# A minibinder on the strand and helix surface of a Bacillaceae PH domain

The binder covered a patch of its target, a PH domain-containing protein from Bacillaceae, where an exposed strand lies beside a helix and the loop that follows it. The strand offered backbone groups for hydrogen bonding, while the helix presented aromatic and aliphatic side chains next to a glutamate.

Target sequence: MNKISFEIHYKAYNRTTQRSSFLLIGRKTEQVAFEWWKQIRKEMSFHTELDKVIVNGDQDVTDIVKELES

Starting minibinder, 91 residues: MDKEMRKFKRMMRKYKPYFRKMLKDVKKLKKSYGPDEPPDFFEVKAIAKKYMSLARKKHGKKADMPFTPTFVVSFMLDDILNNGSFDLDSL

The predicted pose of the binder on its target:
């Protein structure tokens, strides 16, 4: 069971940091991060800007998540 | 203190009983995680939505809750993970 820690920084109302642990369950970390970002953006319902996505405190997957989004 | 945080604290003060119960439930959930391990975002969000919904039901459509459950989760997790001692009674 692969439980991984994520940290996402974005701008909506203010600069916001959110943290979560997720089970990967056969998914790649960047795919889990991308799905999480989509839910955050959907809920904010207006302009949001992804700043940074960190996995396990040291792996920056921001560019990969942005690429998946386009 | 910036303007948005002041607004958030006013909402927390106004609806304090619901945020107190929310914090209690989140702390209970956190017990199944390691000391620096953030709980699952969606489980925490479900707790936030529960109590925000109860507050809206009690106070009607005019309830002043300008923040989403997602924003509330961010504030709650920062407090619990960093300090573990947010004191609603000090608001």
């Amino acid at each position: 069971m692969n439980k991984i820690s994520f940290e996402i920084h974005y701008k909506a109302y203010n600069r916001t940091t959110q943290r979560s642990s997720f089970l990967l369950i056969g998914r790649k970390t960047e795919q889990v991060a991308f799905e999480w970002w989509k839910q955050i953006r959907k809920e904010m319902s207006f302009h949001t800007e992804l700043d940074k996505v960190i996995v396990n405190g040291d792996q920056d997957v921001t560019d990969i998540v942005k690429e998946l989004e386009s | 203190m910036d303007k948005e945080m002041r607004k958030f604290k006013r909402m927390m003060r106004k609806y304090k009983p619901y945020f107190r119960k929310m914090l209690k439930d989140v702390k209970k959930l956190k017990k199944s995680y390691g000391p620096d391990e953030p709980p699952d975002f969606f489980e925490v969000k479900a707790i936030a939505k529960k109590y925000m919904s109860l507050a809206r039901k009690k106070h009607g459509k005019k309830a002043d809750m300008p923040f989403t459950p997602t924003f509330v989760v961010s504030f709650m997790l920062d407090d619990i993970l960093n300090n573990g001692s947010f004191d609603l009674d000090s608001l």

At the outset, binder Pro38 lay along the target strand at Arg19 to Ser21, and binder Phe41 and Phe42 rested against target Phe22 and Trp36. Binder Lys45 paired with target Glu43, and binder Thr70 and Phe71 covered target Met44.

All structures and effects here come from a computational prediction of the interface, and none was measured. Each mutant was built on the best design so far, called the reference, and compared with it.

## Helix 2 and the neighbouring loops

In terms of predicted binding, Asp40Pro with Lys45Ala was a large step backward from the starting reference. Binder Asp40, just before helix 2, had touched target Phe22, and Lys45, within that helix, had formed the salt bridge to target Glu43. The mutant could not be placed reliably. Alanine cannot supply the charge and proline restricts the backbone, so either change may have hurt.

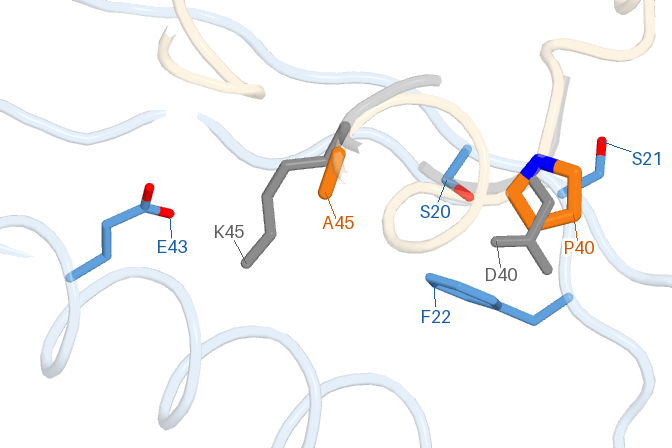
Asp40Pro and Lys45Ala laid onto the reference pose near target Ser20, Ser21, Phe22 and Glu43, with old side chains gray, new ones orange and target residues blue. Dashes in these pictures mark polar contacts in a single prediction; only those that persist from model to model count as bonds in the text.

My read on Phe42Tyr with Pro66Ala was a large loss in expected affinity. Binder Phe42 had nestled against target Phe22, Trp36 and Gln39, whereas the binder's loop residue Pro66 had no consistent partner. No trustworthy complex emerged. A hydroxyl may fit poorly in that aromatic patch, though loosening the loop could also have mattered.

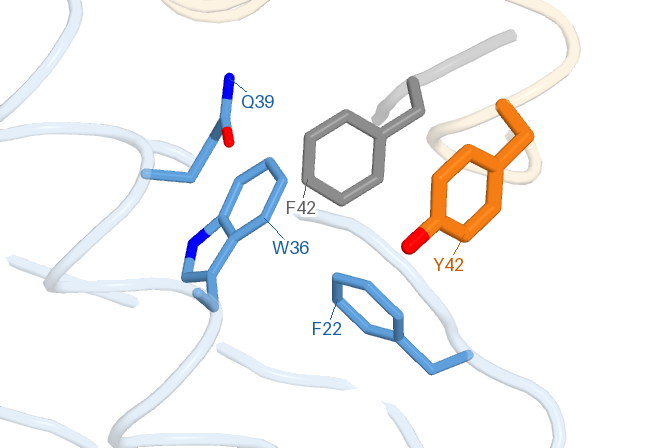
Phe42Tyr beside target Phe22, Trp36 and Gln39.

The computed outcome of Lys45Ser with Pro66Trp was a loss of engagement with the target. Serine could not reproduce the salt bridge to target Glu43, and tryptophan added bulk at a loop position without steady contacts. The mutant's placement was too uncertain to say what either new side chain did.

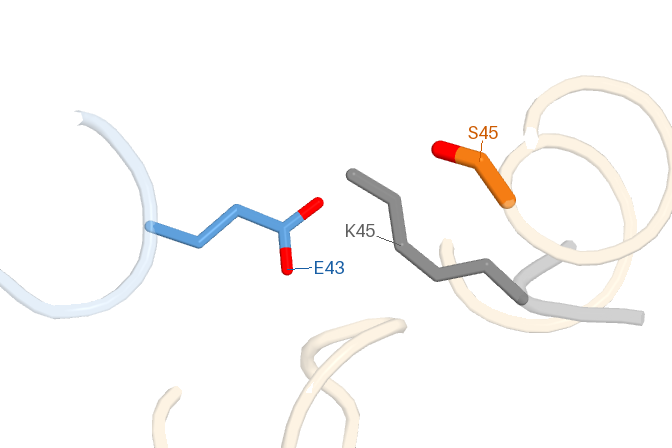
Lys45Ser opposite target Glu43.

When it came to Pro39Leu with Phe41Leu, modelled binding got much worse. Binder Pro39 had only grazed the target strand, but Phe41 had contacted target Gln18, Phe22 and Trp36 and hydrogen bonded through its backbone to target Ser20. I suspected the missing ring, although the paired changes and an unreliable pose left that open.

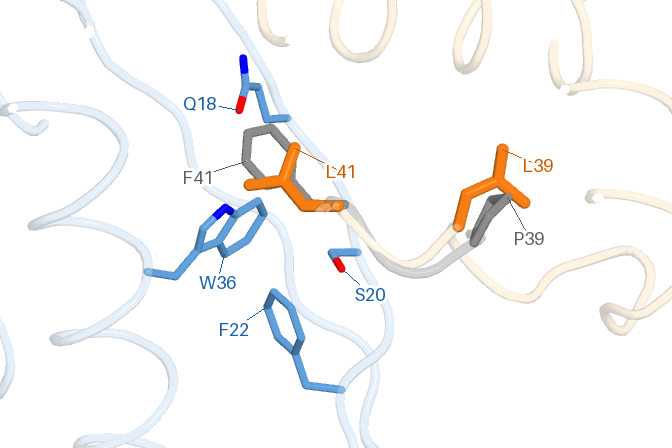
Phe41Leu and Pro39Leu laid onto the reference pose, with target Gln18, Ser20, Phe22 and Trp36.

## Helices 1 and 3 at the target's loops

Predicted affinity for the mutant carrying Phe8Met and Phe71Asp went up sharply. In binder helix 3, Phe71 had leaned on target Tyr13 and Met44. Aspartate instead hydrogen bonded to the backbone and side chain of target Ser45, polar groups that plausibly suit a short carboxylate. Binder Ser74 also gained contact with target Met44, and binder Phe75 with target Phe46. Position 8, in binder helix 1, had no steady contact before or after, but an indirect contribution remained possible. Both changes entered the new reference.

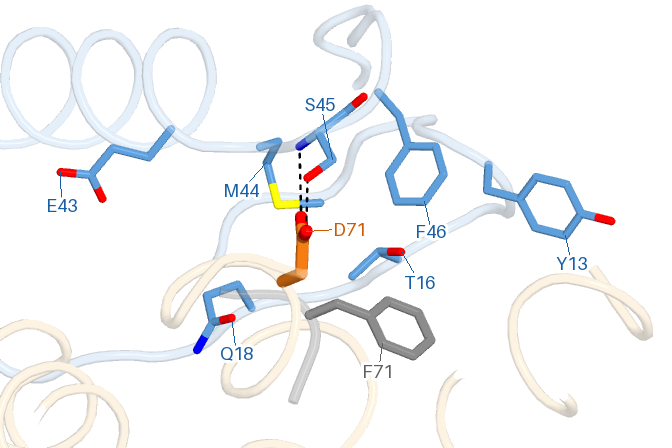
Phe71Asp among target Tyr13, Glu43, Met44, Ser45 and Phe46.

Glu4Trp with Asp40Val was a long step back from this reference in predicted binding. Tryptophan in helix 1 met the same target residues as the glutamate, Tyr13 and Phe46. Valine touched target Ser20 in place of Phe22, while binder Pro38 lost its hydrogen bonds to target Ser21 and binder Phe41 left target Phe22. The damage appeared to lie along the strand.

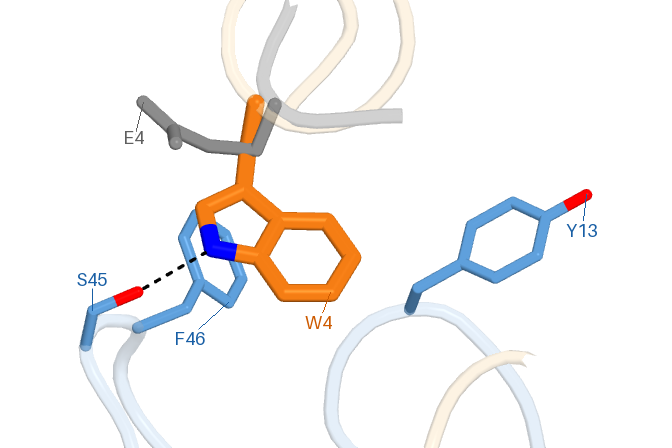
Glu4Trp near target Tyr13, Ser45 and Phe46, with the old binder laid onto the new pose.

## Along the target strand

I read Phe41Tyr with Asp78Tyr as a loss in predicted affinity. Asp78, in binder helix 4, had hydrogen bonded to target Gln18 and the Arg19 backbone, whereas its replacement simply rested against target Asn14. The pose shifted, and binder Tyr41 found hydrogen bonds to target Glu43 and the Arg19 backbone but left target Phe22. The new bonds apparently did not repay what was lost.

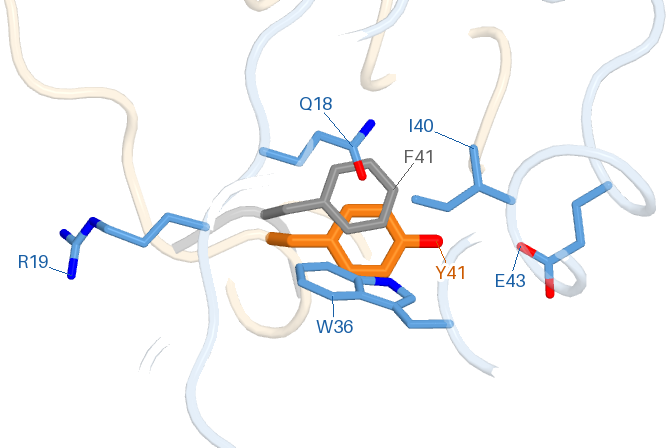
Phe41Tyr with target Gln18, Arg19, Trp36, Ile40 and Glu43, the old binder laid onto the new pose.

For Glu4Phe with Ser74Trp, the modelled outcome was a large loss of engagement. Binder Glu4 had contacted target Tyr13 and Phe46. Ser74, in binder helix 3, had sat against target Met44 while hydrogen bonding to target Tyr10 and Gln18. Tryptophan was probably too bulky for that polar niche, but there was no dependable pose to confirm it.

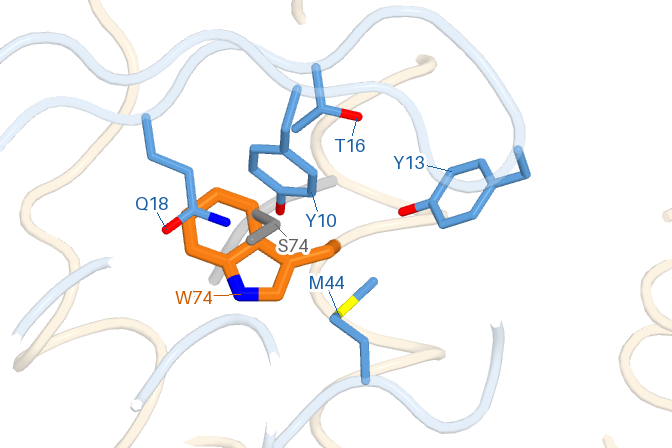
Ser74Trp among target Tyr10, Tyr13, Thr16, Gln18 and Met44.

With Met1Thr and Glu37Asp, predicted binding stayed about where it was. The shorter acid at binder loop position 37 kept the salt bridge to target Lys3 and added a hydrogen bond to target Ser21. Binder Thr1, unlike the methionine, reached target Tyr13. Losses elsewhere, including the bond from binder Asp78 to the target Arg19 backbone, may have offset these gains. Neither change was kept.

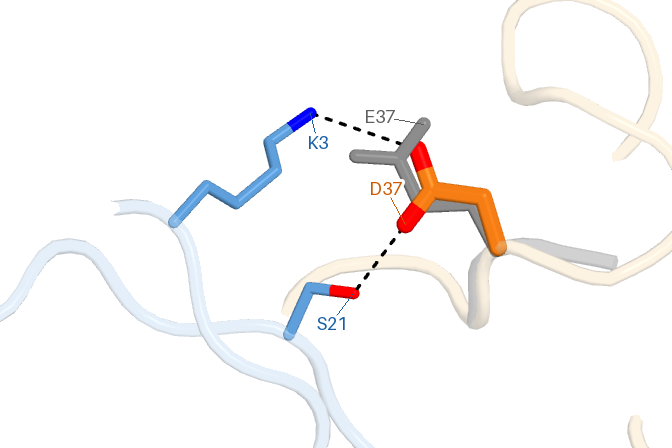
Glu37Asp beside target Lys3 and Ser21.

Computed affinity for the mutant with Pro38Thr and Leu77Gly went up. Binder Pro38 had hydrogen bonded through its backbone to target Ser21, whereas threonine did so to target Arg19. The pose shifted, bringing binder Asp40 from target Phe22 into a hydrogen bond with Ser20 and breaking the salt bridge to target Lys3. Binder Leu77 had lacked a steady partner, and glycine brushed target Asn14 to Thr16. Both changes give loops more freedom, which may have let them settle along the strand. This mutant became the reference.

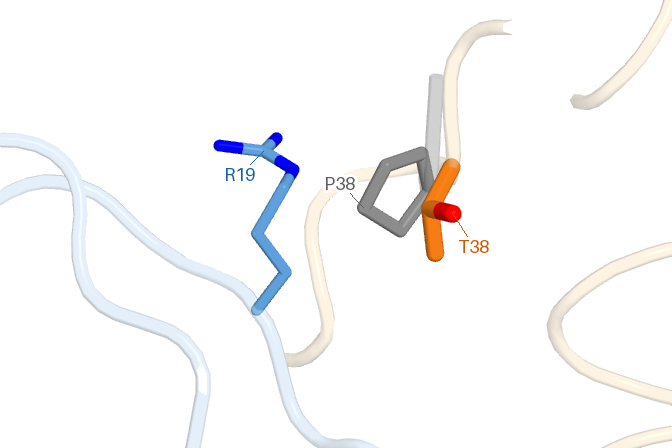
Pro38Thr at target Arg19, with the old binder laid onto the new pose.

## The target's Ser45 loop and the nearby strand

In terms of modelled binding, Lys9Leu with Asp71Leu fell far behind the reference. Binder position 9, in helix 1, gave up only a glancing contact with target Tyr13. Binder Leu71 lay against target Met44 and Phe46 but lacked the aspartate's hydrogen bonds to target Ser45, suggesting that hydrophobic contact was a poor substitute there.

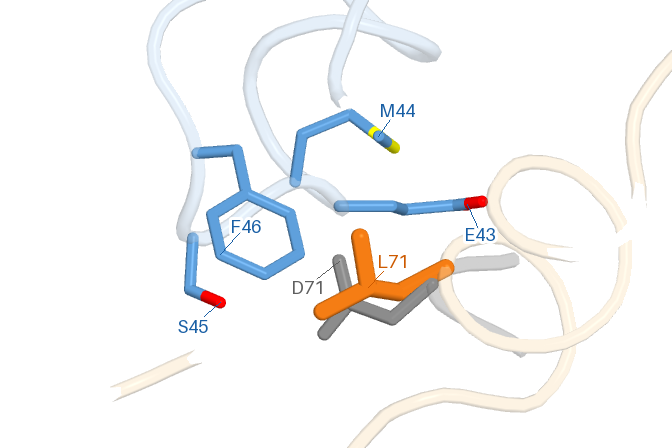
Asp71Leu against target Glu43, Met44, Ser45 and Phe46.

My reading of Glu4Phe with Gly77Thr was a drop in expected affinity. Binder position 4 stayed against target Phe46. Threonine went beyond glycine's light touch, contacting target Thr16 and hydrogen bonding to Gln18. However, binder Phe75 and Asp78 lost hydrogen bonds to target Asn14 and Thr17, respectively, so the added side chain may have displaced its neighbours.

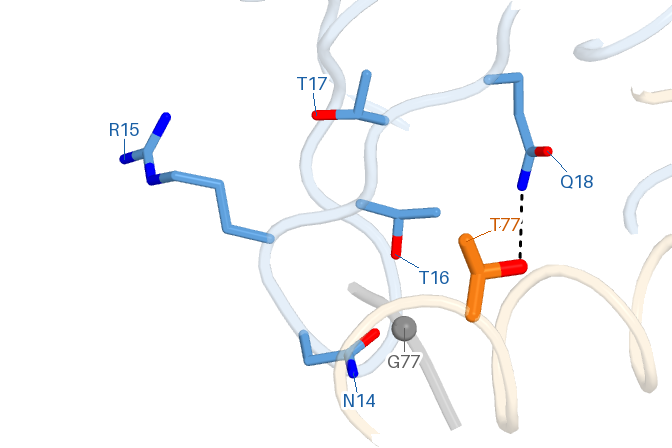
Gly77Thr along target Asn14 to Gln18.

## The start of helix 2

The predicted outcome of Phe41Leu with Phe42Val was a large loss of binding. Binder Phe41 had contacted target Gln18 and paired with the Arg19 backbone, while binder Phe42 covered target Ser20, Phe22 and Trp36. In a shifted pose, leucine met target Gln18, Ile40, Glu43 and Met44, and valine met only Glu43. The smaller side chains seemed unable to hold the aromatic patch.

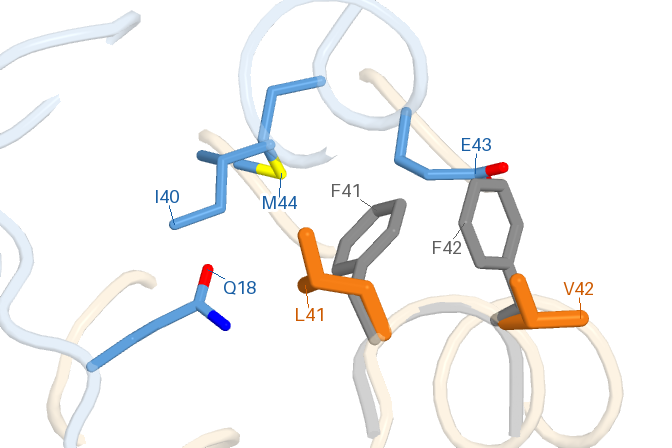
Phe41Leu and Phe42Val with target Gln18, Ile40, Glu43 and Met44, the old binder laid onto the new pose.

As for Glu4Phe with Asp40Trp, computed binding got much worse. Binder position 4 again kept its contact with target Phe46. Tryptophan lay across target Arg19 and Ser20 without the aspartate's hydrogen bond to Ser20, and binder Thr38 and Phe41 lost their backbone bonds to target Arg19. The indole may have prised this segment off the strand.

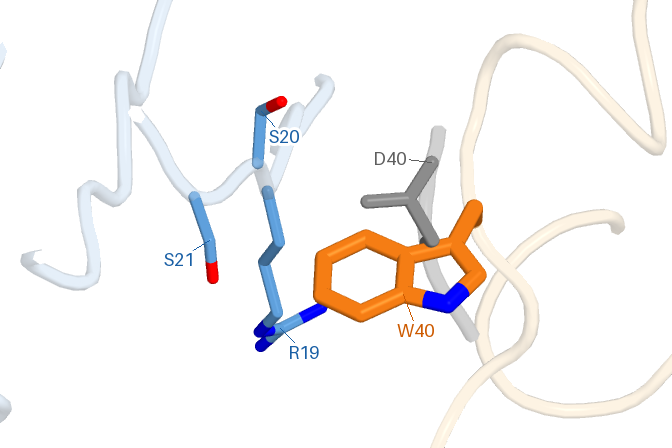
Asp40Trp beside target Arg19, Ser20 and Ser21.

## Helices 2 and 3 across the site

Predicted affinity fell steeply for Phe42Val with Asp71Glu. Valine made no lasting contact where the ring had covered target Ser20, Phe22 and Trp36. Glutamate preserved the hydrogen bonds to target Ser45, although binder Thr70 came away from target Met44. That pointed toward the lost phenylalanine without clearing the longer acid.

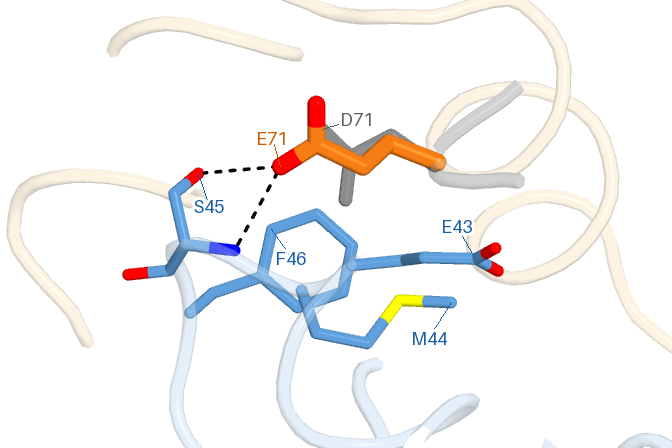
Asp71Glu near target Glu43, Met44, Ser45 and Phe46.

Phe67Asp with Asp71Ser was a major step backward in expected binding. The binder's loop residue Phe67 had rested on target Phe46, whereas aspartate only skimmed target Ser45. Binder Ser71 bonded to the backbone of target Glu43 and Ser45 but missed the Ser45 side chain. Either the lost aromatic contact or the altered hydrogen bonding could have been responsible.

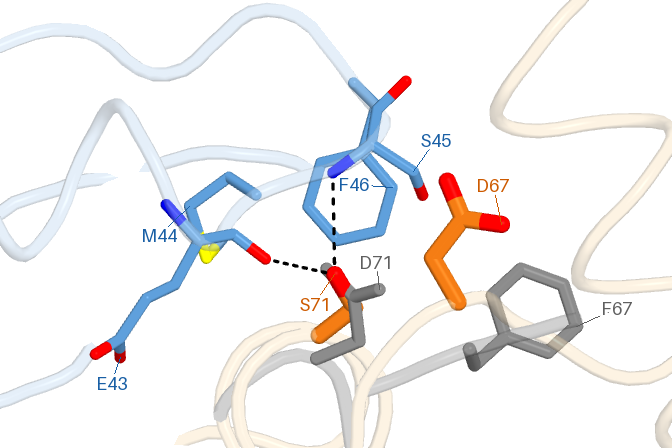
Asp71Ser and Phe67Asp facing target Glu43, Met44, Ser45 and Phe46.

I read Asp40Glu with Ala48Leu as a large loss in computed affinity. Glutamate kept the charge but lost the hydrogen bond to target Ser20 and scarcely reached Arg19. The backbone bonds from binder Thr38 and Phe41 to target Arg19 disappeared too, suggesting that length mattered. Position 48 had no steady target contact either way, though leucine could have disturbed binder helix 2.

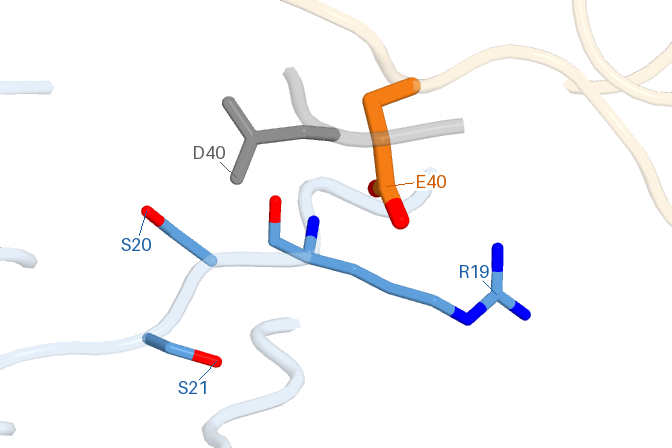
Asp40Glu alongside target Arg19, Ser20 and Ser21.

The outcome of Asp71Thr with Phe75Asn, both in helix 3, was a severe loss of predicted engagement. The carboxylate that had bonded to target Ser45 was gone, as was the ring that had lain against target Tyr13. No reliable arrangement was found, so I could not tell whether the replacements recovered any contact.

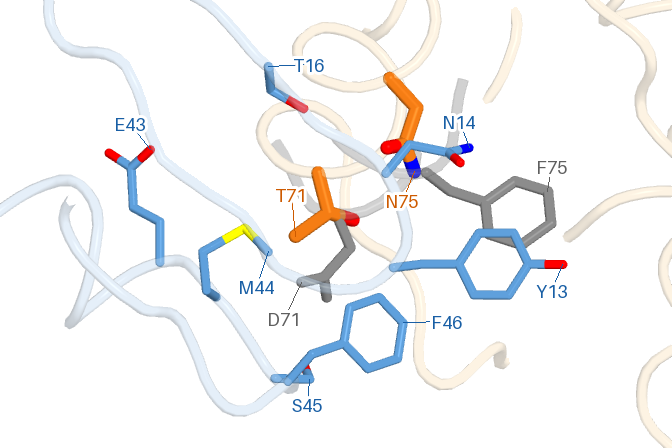
Asp71Thr and Phe75Asn laid onto the reference pose near target Tyr13, Asn14, Met44, Ser45 and Phe46.

When it came to Phe41Asn with Phe42Met, modelled binding got far worse. Asparagine retained the backbone pairing with target Arg19 and added a hydrogen bond to Gln18. Methionine still reached target Phe22 and Trp36, though no longer Ser20. Such similar contacts did not explain so large a drop; perhaps the rings filled the space better.

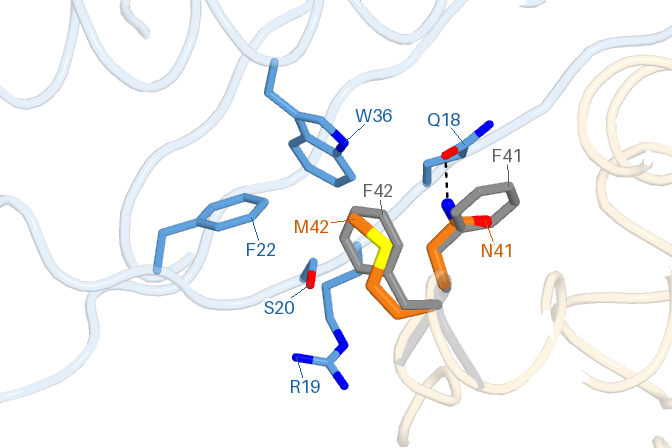
Phe41Asn and Phe42Met among target Gln18, Arg19, Ser20, Phe22 and Trp36.

## The whole interface

The best design carried Phe8Met, Pro38Thr, Phe71Asp and Leu77Gly. It was predicted to bind far better than the start, with a confidently modelled interface in which binder Met8 now touched target Phe46.

Final sequence: MDKEMRKMKRMMRKYKPYFRKMLKDVKKLKKSYGPDETPDFFEVKAIAKKYMSLARKKHGKKADMPFTPTDVVSFMGDDILNNGSFDLDSL

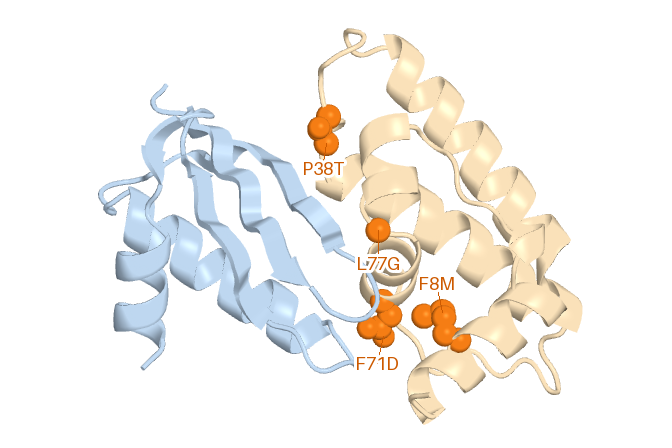
The final complex, with the target pale blue, the binder pale orange and side chains that differ from the start as orange spheres.

Because the changes came in pairs, preferences at single positions remained inferences. Along the target strand, the predictions favored close backbone contact: binder Thr38 and Phe41 at target Arg19, a short acid at binder position 40 for target Ser20, and binder Gly77 and Asp78 beside target Arg15 to Thr17. They favored phenylalanine at both binder positions 41 and 42, the latter covering target Phe22 and Trp36, and a positive charge at binder position 45 for target Glu43.

At the target's loops, they favored aspartate at binder position 71 for target Ser45, flanked by binder Phe67 and Phe75 against target Phe46 and Tyr13, with a small hydroxyl side chain at binder position 74 for target Tyr10. They argued against replacing those interface phenylalanines, adding bulk at binder positions 40, 74 or 77, or exchanging binder Asp40 or Asp71 even for glutamate.